Engineer: The target is an ACT domain-containing protein from Streptomyces, possibly just one domain of it: MEHIRLTVTLRPGHGTLARLATTLNNHHVRDLAYTSAPADTARAVVHVPLPDAVRAQHKLRRMVDVIDVTLD

The starting design is a 90-residue minibinder: QSLLAQYKNSKEVQAKLRELYEKFAKTGSVKAMLQFFKLMTELIEAVAKDPNARGGLSLEEAQKMYDDYAEEFERAFKKHGGKPSSKDDQ

The predicted pose of the binder on its target:
């Protein structure tokens, strides 16, 4: 199954991981990496199946914590 | 497809939630984390609809469980260096 990488730029905050997991719980996520950045942003890298990518991107973009989501 | 339907009452659901959290905390399983939040969300929705259907767990109690576990997941995630993996899904 082919996966595509989503790069999510986030506002850092409490509960962001739980909201990411809740948003993605119906997709077959292969990997998730989350790196806090100082001060202004954090970044999450998520691999989802290619057929799910656009839907997952749209769902993530609606999260209050999310600044941007790009497909690689 | 509902995970919640597999359990008779809230005590069984709570036991499964703890099992999923512990698997994530021990192994970093992304699958366990996602199943946890799917099941937890289904529990909250069911309690909001009918709090008596699951042995009297209140919405307030279910929300507190969610919040407490969310904090625990953040701590456990940091212990895995920010890179939990679905690779083993054990």
């Amino acid at each position: 199954m082919e996966h595509i990488r989503l790069t999510v730029t986030l506002r850092p905050g409490h509960g962001t991981l739980a909201r990411l997991a809740t948003t993605l719980n119906n997709h077959h996520v292969r990997d998730l990496a989350y790196t806090s950045a100082p001060a202004d942003t954090a970044r999450a890298v998520v691999h989802v199946p290619l057929p799910d990518a656009v839907r997952a991107q749209h769902k993530l973009r609606r999260m209050v914590d999310v600044i941007d989501v790009t497909l690689d | 497809q509902s995970l919640l339907a597999q359990y008779k009452n809230s005590k069984e659901v709570q036991a499964k939630l703890r099992e999923l959290y512990e698997k994530f905390a021990k192994t970093g399983s992304v699958k366990a984390m996602l199943q946890f939040f799917k099941l937890m969300t289904e529990l909250i929705e069911a309690v909001a609809k009918d709090p008596n259907a699951r042995g009297g767990l209140s919405l307030e109690e279910a929300q507190k469980m969610y919040d407490d576990y969310a904090e625990e997941f953040e701590r456990a995630f940091k212990k895995h260096g920010g890179k939990p993996s679905s690779k083993d899904d054990q």

How does it sit?

Analyst: Every structure and binding effect here is computed, with no experimental measurement. The binder's second helix lays Val30, Met33, Leu34 and Phe37 across a greasy target patch that includes Leu17, Ala18, Ala21, Val29 and Leu32. Its Lys38 hydrogen-bonds to target Asn26. From the third helix, Tyr66 bonds to target Thr22, Glu74 bonds to the backbone of target Thr16 and Leu17, and Phe77 covers Leu17 and the neighboring target strand. Binder Gly82 pairs backbones with Tyr34 on that strand.

Engineer: Up, down, or flat: predicted binding after Lys38→Gln/Glu74→Ser/Pro84→Lys?

Analyst: Far down. The mutant has no reliable placement, so its contacts are unknown. Serine may be too short to keep Glu74's bonds to the target backbone, but the other substitutions could also be responsible.

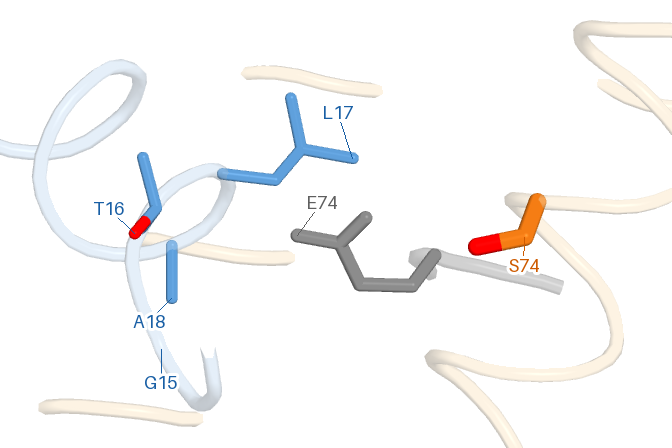
Glu74→Ser near target Gly15 to Ala18, with the old side chain gray, the new one orange and target residues blue. In every panel, a dashed line is a polar contact in that particular model; the discussion ignores those that don't recur across predictions.

Engineer: Is Met33→Val/Phe37→Ile/Glu74→Gln predicted to bind more strongly or more weakly than the incumbent, our best so far?

Analyst: Much more weakly, again without a trustworthy pose. Smaller, branched side chains may cover target Leu17, Ala18 and Ala21 poorly, and position 74 loses its charge. These effects can't be separated.

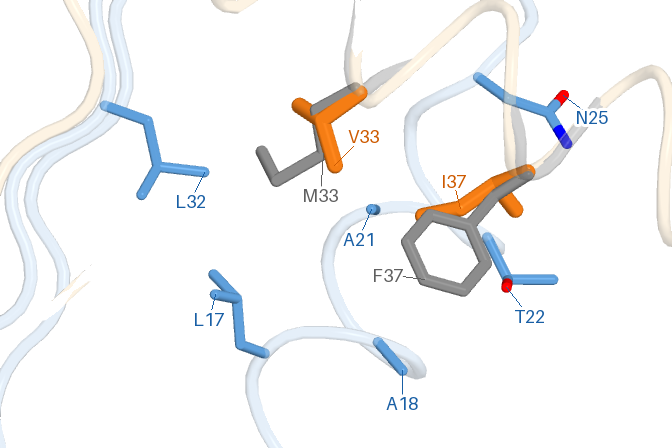
Phe37→Ile and Met33→Val, overlaid on the earlier design's pose, near target Leu17, Ala18 and Ala21.

Engineer: Would you expect Phe73→Met to loosen the binder's hold?

Analyst: Yes, the modelled hold loosens, and the pose becomes uncertain. Phe73 only grazes target Leu17, so direct contact explains little. Its ring may instead support the binder's own fold.

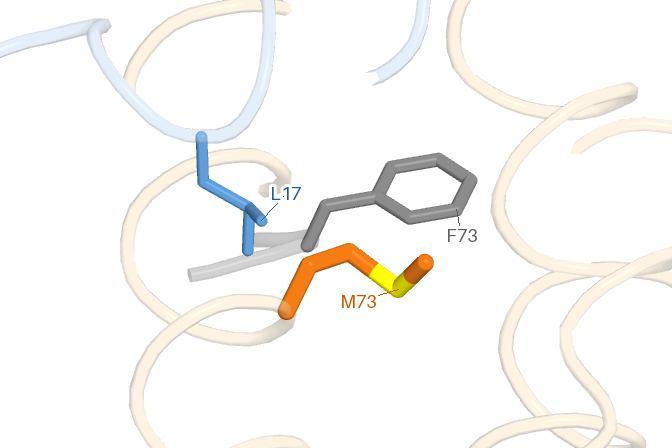
Phe73→Met beside target Leu17.

Engineer: Up, down, or flat after Val30→Tyr?

Analyst: Predicted binding is about flat. Valine touches target Val29 and Leu32, whereas tyrosine lies along Arg30 to Leu32 and hydrogen-bonds to Arg30's backbone. Binder Leu34 loses target Leu24, so gains and losses may cancel.

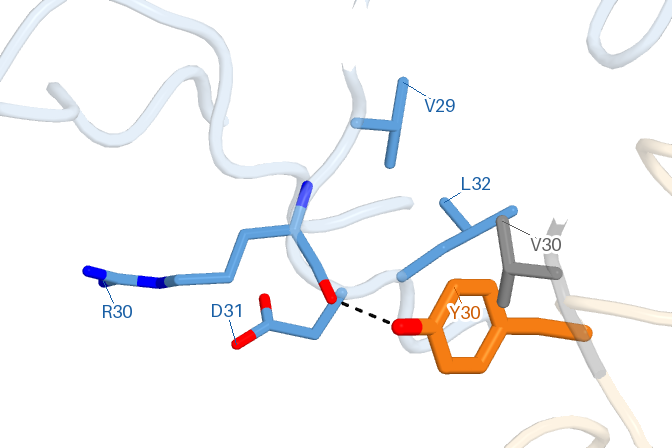
Val30→Tyr beside target Val29 to Leu32.

Engineer: Is Val30→Ile/Glu74→Asp/Pro84→Ala stronger or weaker?

Analyst: Far stronger in the prediction, and it becomes the incumbent. Proline lacks a backbone NH and only brushes target Leu32, while Ala84 pairs backbones with it. Binder Lys83 also gains target Ala33. Better strand pairing is a plausible cause, though not isolated, since Ile30 keeps only target Val29 and Asp74 gives up glutamate's hydrogen bonds.

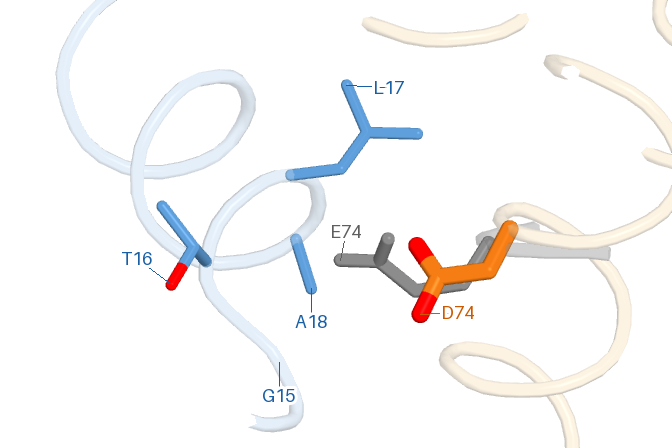
Glu74→Asp near target Gly15 to Ala18.

Engineer: Would Lys79→Ala loosen the hold?

Analyst: No, the expected hold is about the same. Neither side chain at this third-helix position keeps contact with the target. Lys79 stays.

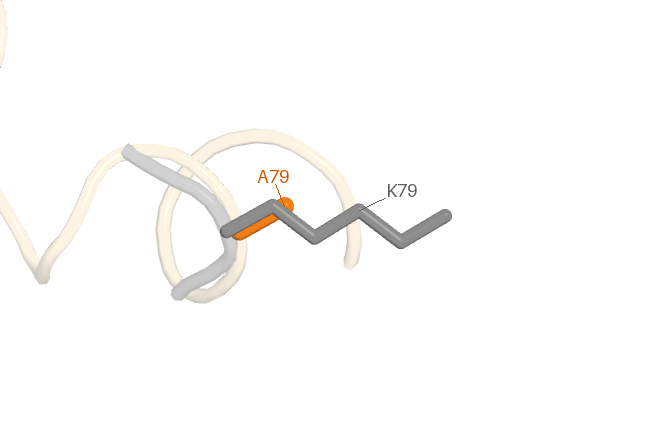
Lys79→Ala, with no target residue close enough to draw.

Engineer: Up, down, or flat after Met33→Phe?

Analyst: Predicted binding goes down. Both side chains touch target Leu17 and Ala21, and binder Phe77 even gains target Leu32. The contacts don't explain the loss, though a rigid ring may fit less comfortably here.

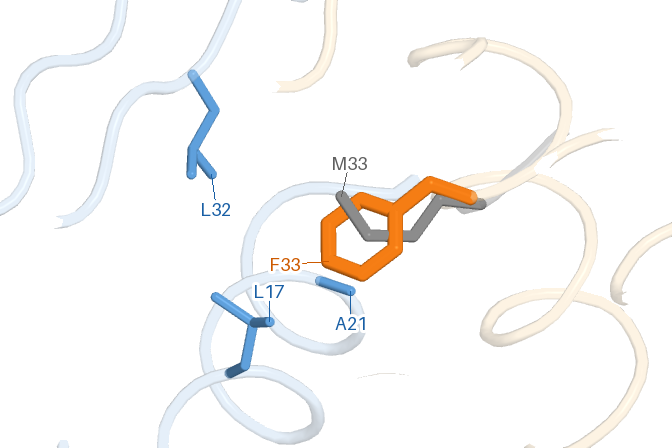
Met33→Phe among target Leu17, Ala21 and Leu32.

Engineer: Stronger or weaker with Lys38→Asn/Ala84→Ile/Ser85→Lys?

Analyst: Much weaker, as modelled. Asn38 still touches target Asn25, Ile84 adds side-chain contact to its pairing with target Leu32, and Lys85, like serine, only skims the target strand. Nothing in those contacts accounts for the drop.

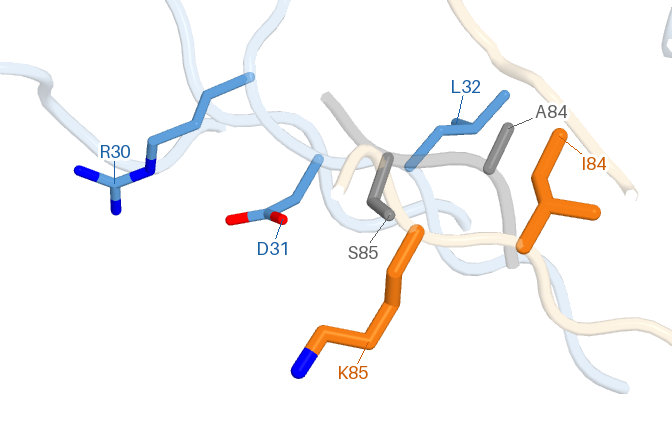
Ala84→Ile and Ser85→Lys along target Arg30, Asp31 and Leu32.

Engineer: Would Met33→Leu/Thr41→Ser/Arg75→Lys loosen the hold?

Analyst: No, the predicted hold tightens, and all three carry forward. Leu33 keeps methionine's contacts with target Leu17 and Ala21, Ser41 lightly touches target Thr22 and Asn25, and position 75 remains off the interface. Binder Asp74 gains a bond to target Gly15's backbone, while Ser86 loses one to Arg30's. Leucine may fit more snugly, but the credit can't be assigned.

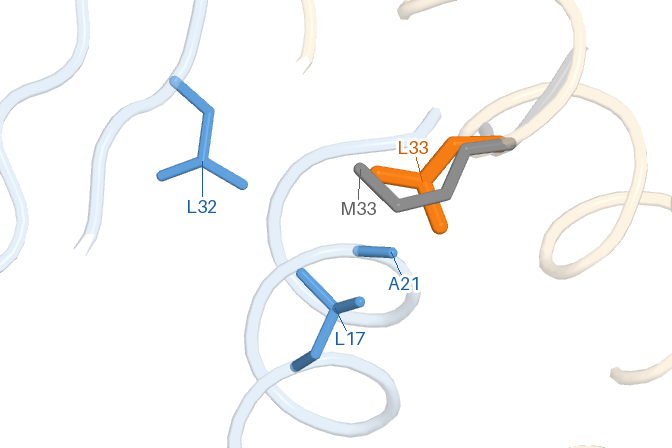
Met33→Leu among target Leu17, Ala21 and Leu32.

Engineer: Up, down, or flat after Ser41→Arg/Glu71→Lys/Ala84→Ile?

Analyst: Down, by the prediction. Arg41 merely grazes target Thr22 and Asn25, position 71 stays clear of the target, and Ile84 again pairs with and rests against target Leu32. The added positive charge might be unfavorable, but the contacts offer no clear cause.

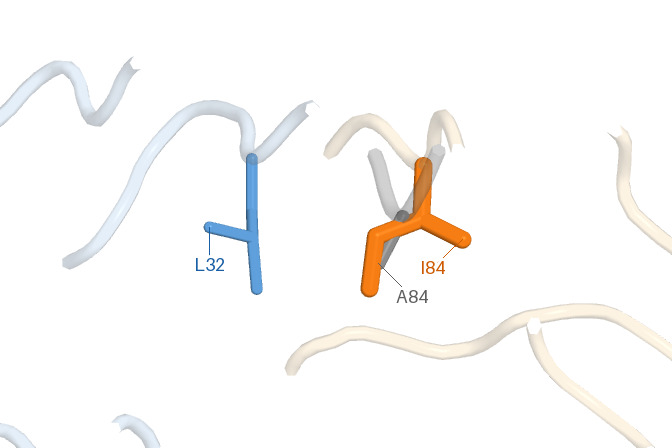
Ala84→Ile beside target Leu32.

Engineer: And Ala84→Ile alone: stronger or weaker?

Analyst: Predicted stronger, making it the incumbent. This time the binder strand slides along its partner. Position 84 pairs with target Tyr34 instead of Leu32, and its side chain nestles against Leu17 and Tyr34. Binder Gly82 now pairs with target Ser36, and Ser86 with Leu32. Binder Phe24 also gains target Leu17, and Ser41 bonds to Asn25. Isoleucine favors strands and probably helps bury Leu17, which it doesn't reach in the two earlier combinations.

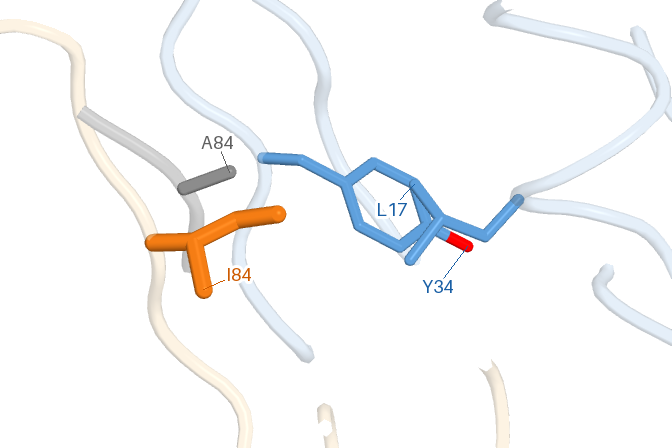
Ala84→Ile near target Leu17 and Tyr34, with the earlier binder overlaid on the mutant's pose.

Engineer: Would Phe73→Tyr loosen the hold?

Analyst: Yes, the computed hold loosens. Tyrosine touches target Leu17 more fully, but binder Ser86 loses target Asp31. Since methionine also fares worse here, I infer that the position suits phenylalanine's shape and nonpolar ring.

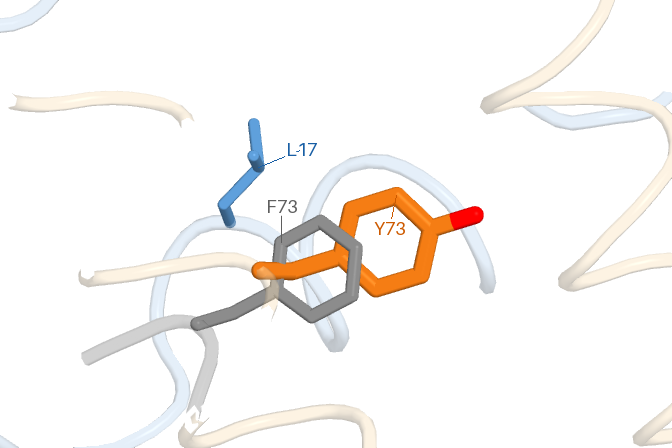
Phe73→Tyr beside target Leu17.

Engineer: Up, down, or flat after Tyr66→Val/Phe73→Tyr/Asp74→Phe?

Analyst: Predicted binding falls sharply. Val66 loses tyrosine's contact with target Ala18 and its bond to Thr22. Phe74 trades the bond to target Gly15 for contact with Tyr34, and Tyr73, already unfavorable alone, only brushes Leu17. The pose shifts, and binder Phe24 and Leu33 both lose target Leu17. The missing polar anchors may contribute.

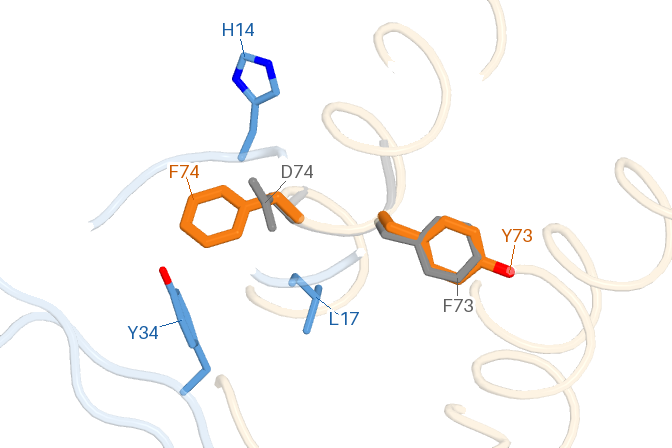
Asp74→Phe and Phe73→Tyr near target His14, Leu17 and Tyr34, with the earlier binder overlaid on the mutant's pose.

Engineer: Is Ile30→Leu/Leu34→Phe/Ser86→Glu stronger or weaker?

Analyst: Far weaker in the model. Leu30 moves from target Leu32 to Arg30, and Phe34 adds target Leu24 and Asn25. Glu86 leaves Ser86's bonds to target Leu32 for His28 and Arg30. The strand slips back, with Ile84 pairing with target Leu32 again, which may outweigh the new contacts.

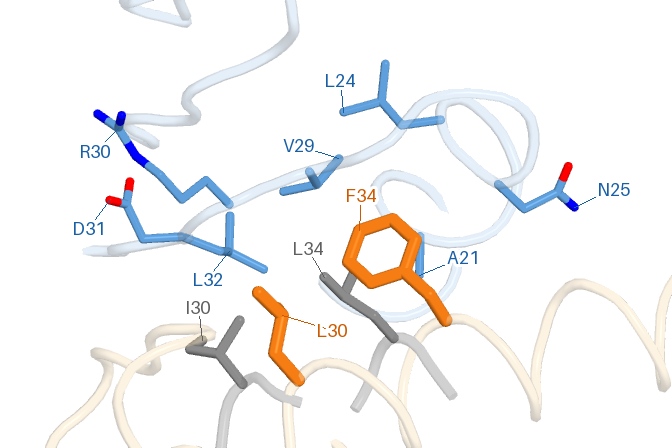
Leu34→Phe and Ile30→Leu near target Ala21, Leu24, Asn25 and Val29 to Leu32.

Engineer: Would Ile30→Thr loosen the hold?

Analyst: No, it is predicted to be essentially unchanged. Threonine keeps the contact with target Leu32, which binder Leu34 now touches too. Together with the tyrosine result, that suggests a tolerant position. Ile30 stays.

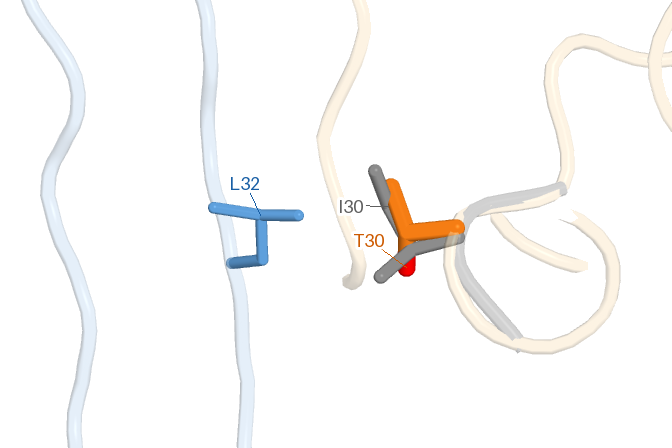
Ile30→Thr beside target Leu32.

Engineer: Up, down, or flat after Tyr66→Phe/Ile84→Met/Ser85→Glu?

Analyst: Predicted binding is far down. Phe66 lacks the hydroxyl that bonds to target Thr22. Met84 loses target Leu17 and the pairing with Tyr34, and Glu85 loses serine's contact with target Ala33. Both helix and strand give up contacts, so either could matter.

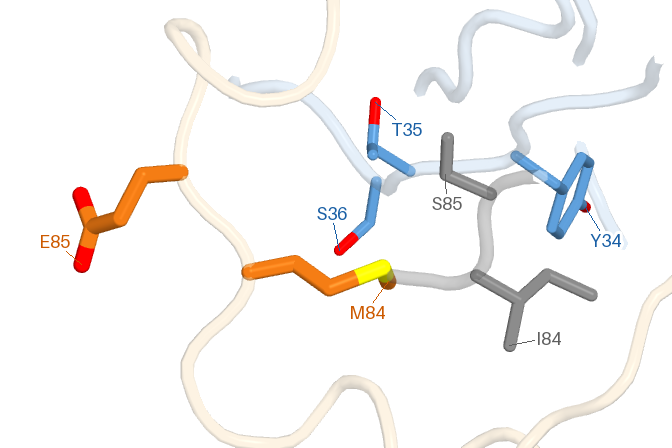
Ile84→Met and Ser85→Glu near target Tyr34, Thr35 and Ser36, with the earlier binder overlaid on the mutant's pose.

Engineer: Stronger or weaker with Phe37→Asn/Lys83→His/Ser85→Ile?

Analyst: Predicted much weaker, with no dependable pose. A small polar asparagine seems a poor cover for target Ala18 and Ala21. However, the binder residues touching target Thr35 and Ala33 change too, so position 37 can't take all the blame.

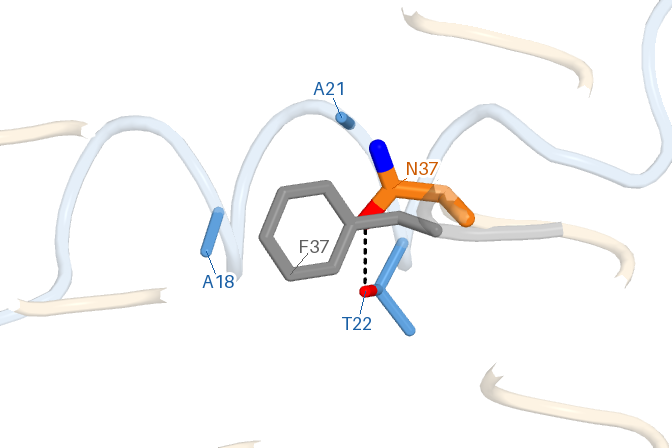
Phe37→Asn near target Ala18, Ala21 and Thr22.

Engineer: Would Ile30→Val/Gly82→Asn/Ile84→Val loosen the hold?

Analyst: Yes, the expected hold is far looser. Val30 moves from target Leu32 to Val29. The strand slides back, Asn82 pairing with target Tyr34 and Val84 with Leu32. Target Leu17 loses binder positions 84 and 24, and the bonds from binder Ser41 and Tyr66 disappear. The shorter valine or the loss of glycine's flexibility could be responsible.

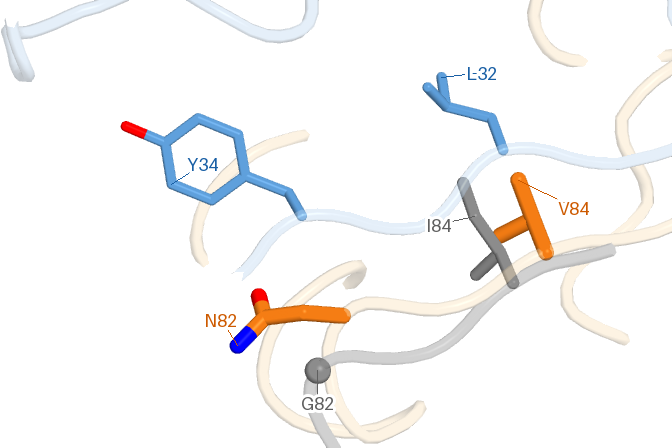
Ile84→Val and Gly82→Asn near target Leu32 and Tyr34, with the earlier binder overlaid on the mutant's pose.

Engineer: Up, down, or flat after Leu34→Met/Phe77→Leu/Lys83→Glu?

Analyst: About flat in predicted binding, so the incumbent stands. Met34 keeps target Ala21 and swaps Val29 for Leu24. Leu77 retains target Leu17 and Tyr34 but loses Thr35, which Glu83 only grazes. Keeping the main nonpolar coverage may be enough.

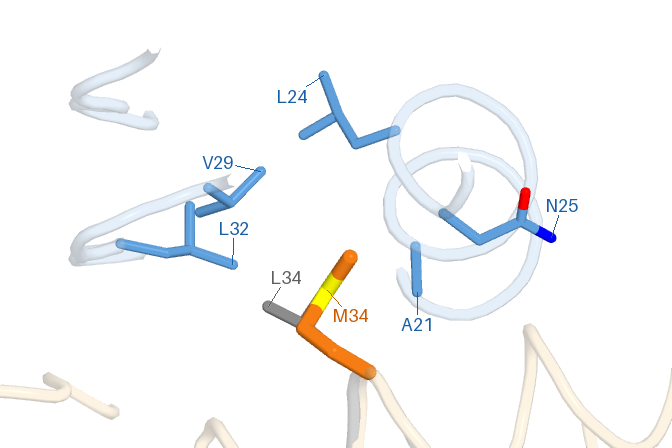
Leu34→Met near target Ala21, Leu24, Asn25, Val29 and Leu32.

Engineer: Which design comes out best overall?

Analyst: The one carrying Val30→Ile/Met33→Leu/Thr41→Ser/Glu74→Asp/Arg75→Lys/Pro84→Ile. It is predicted to bind far better than the start, with a confidently modelled interface.

Its sequence is: QSLLAQYKNSKEVQAKLRELYEKFAKTGSIKALLQFFKLMSELIEAVAKDPNARGGLSLEEAQKMYDDYAEEFDKAFKKHGGKISSKDDQ

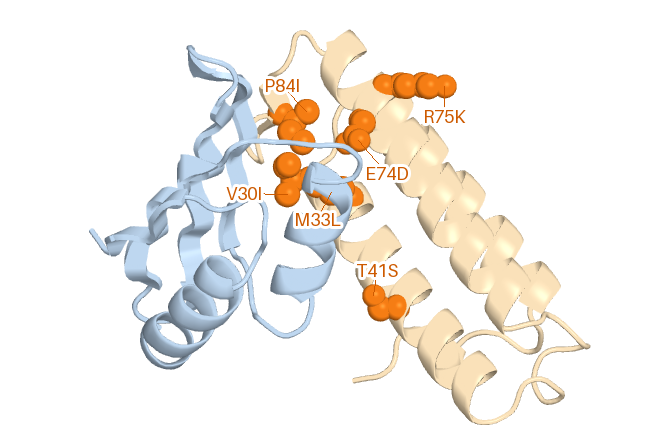
The final complex, with the target pale blue, the binder pale orange and side chains that differ from the start as orange spheres.

Engineer: What does this target want from a binder?

Analyst: The predictions favor nonpolar cover over target Leu17, Ala18 and Ala21, supplied by binder Phe24, Leu33, Leu34, Phe37 and Phe77, with Phe73 alongside. They also favor a binder strand paired along target Leu32 to Ser36, with Ile84 reaching Leu17 and Tyr34, flanked by Gly82 and Ser86. Around that, the best design bonds Tyr66 to target Thr22, Ser41 to Asn25 and Asp74 to Gly15's backbone, though none of these is tested alone.

Binder positions 30 and 79 look tolerant, and 34, 77 and 83 accept one joint change. The predictions disfavor phenylalanine at 33 and methionine or tyrosine at 73. With less certainty, since the evidence comes from combined substitutions, avoid proline at 84, replacing Phe37 or Tyr66, and changes that slide Ile84 away from target Leu17.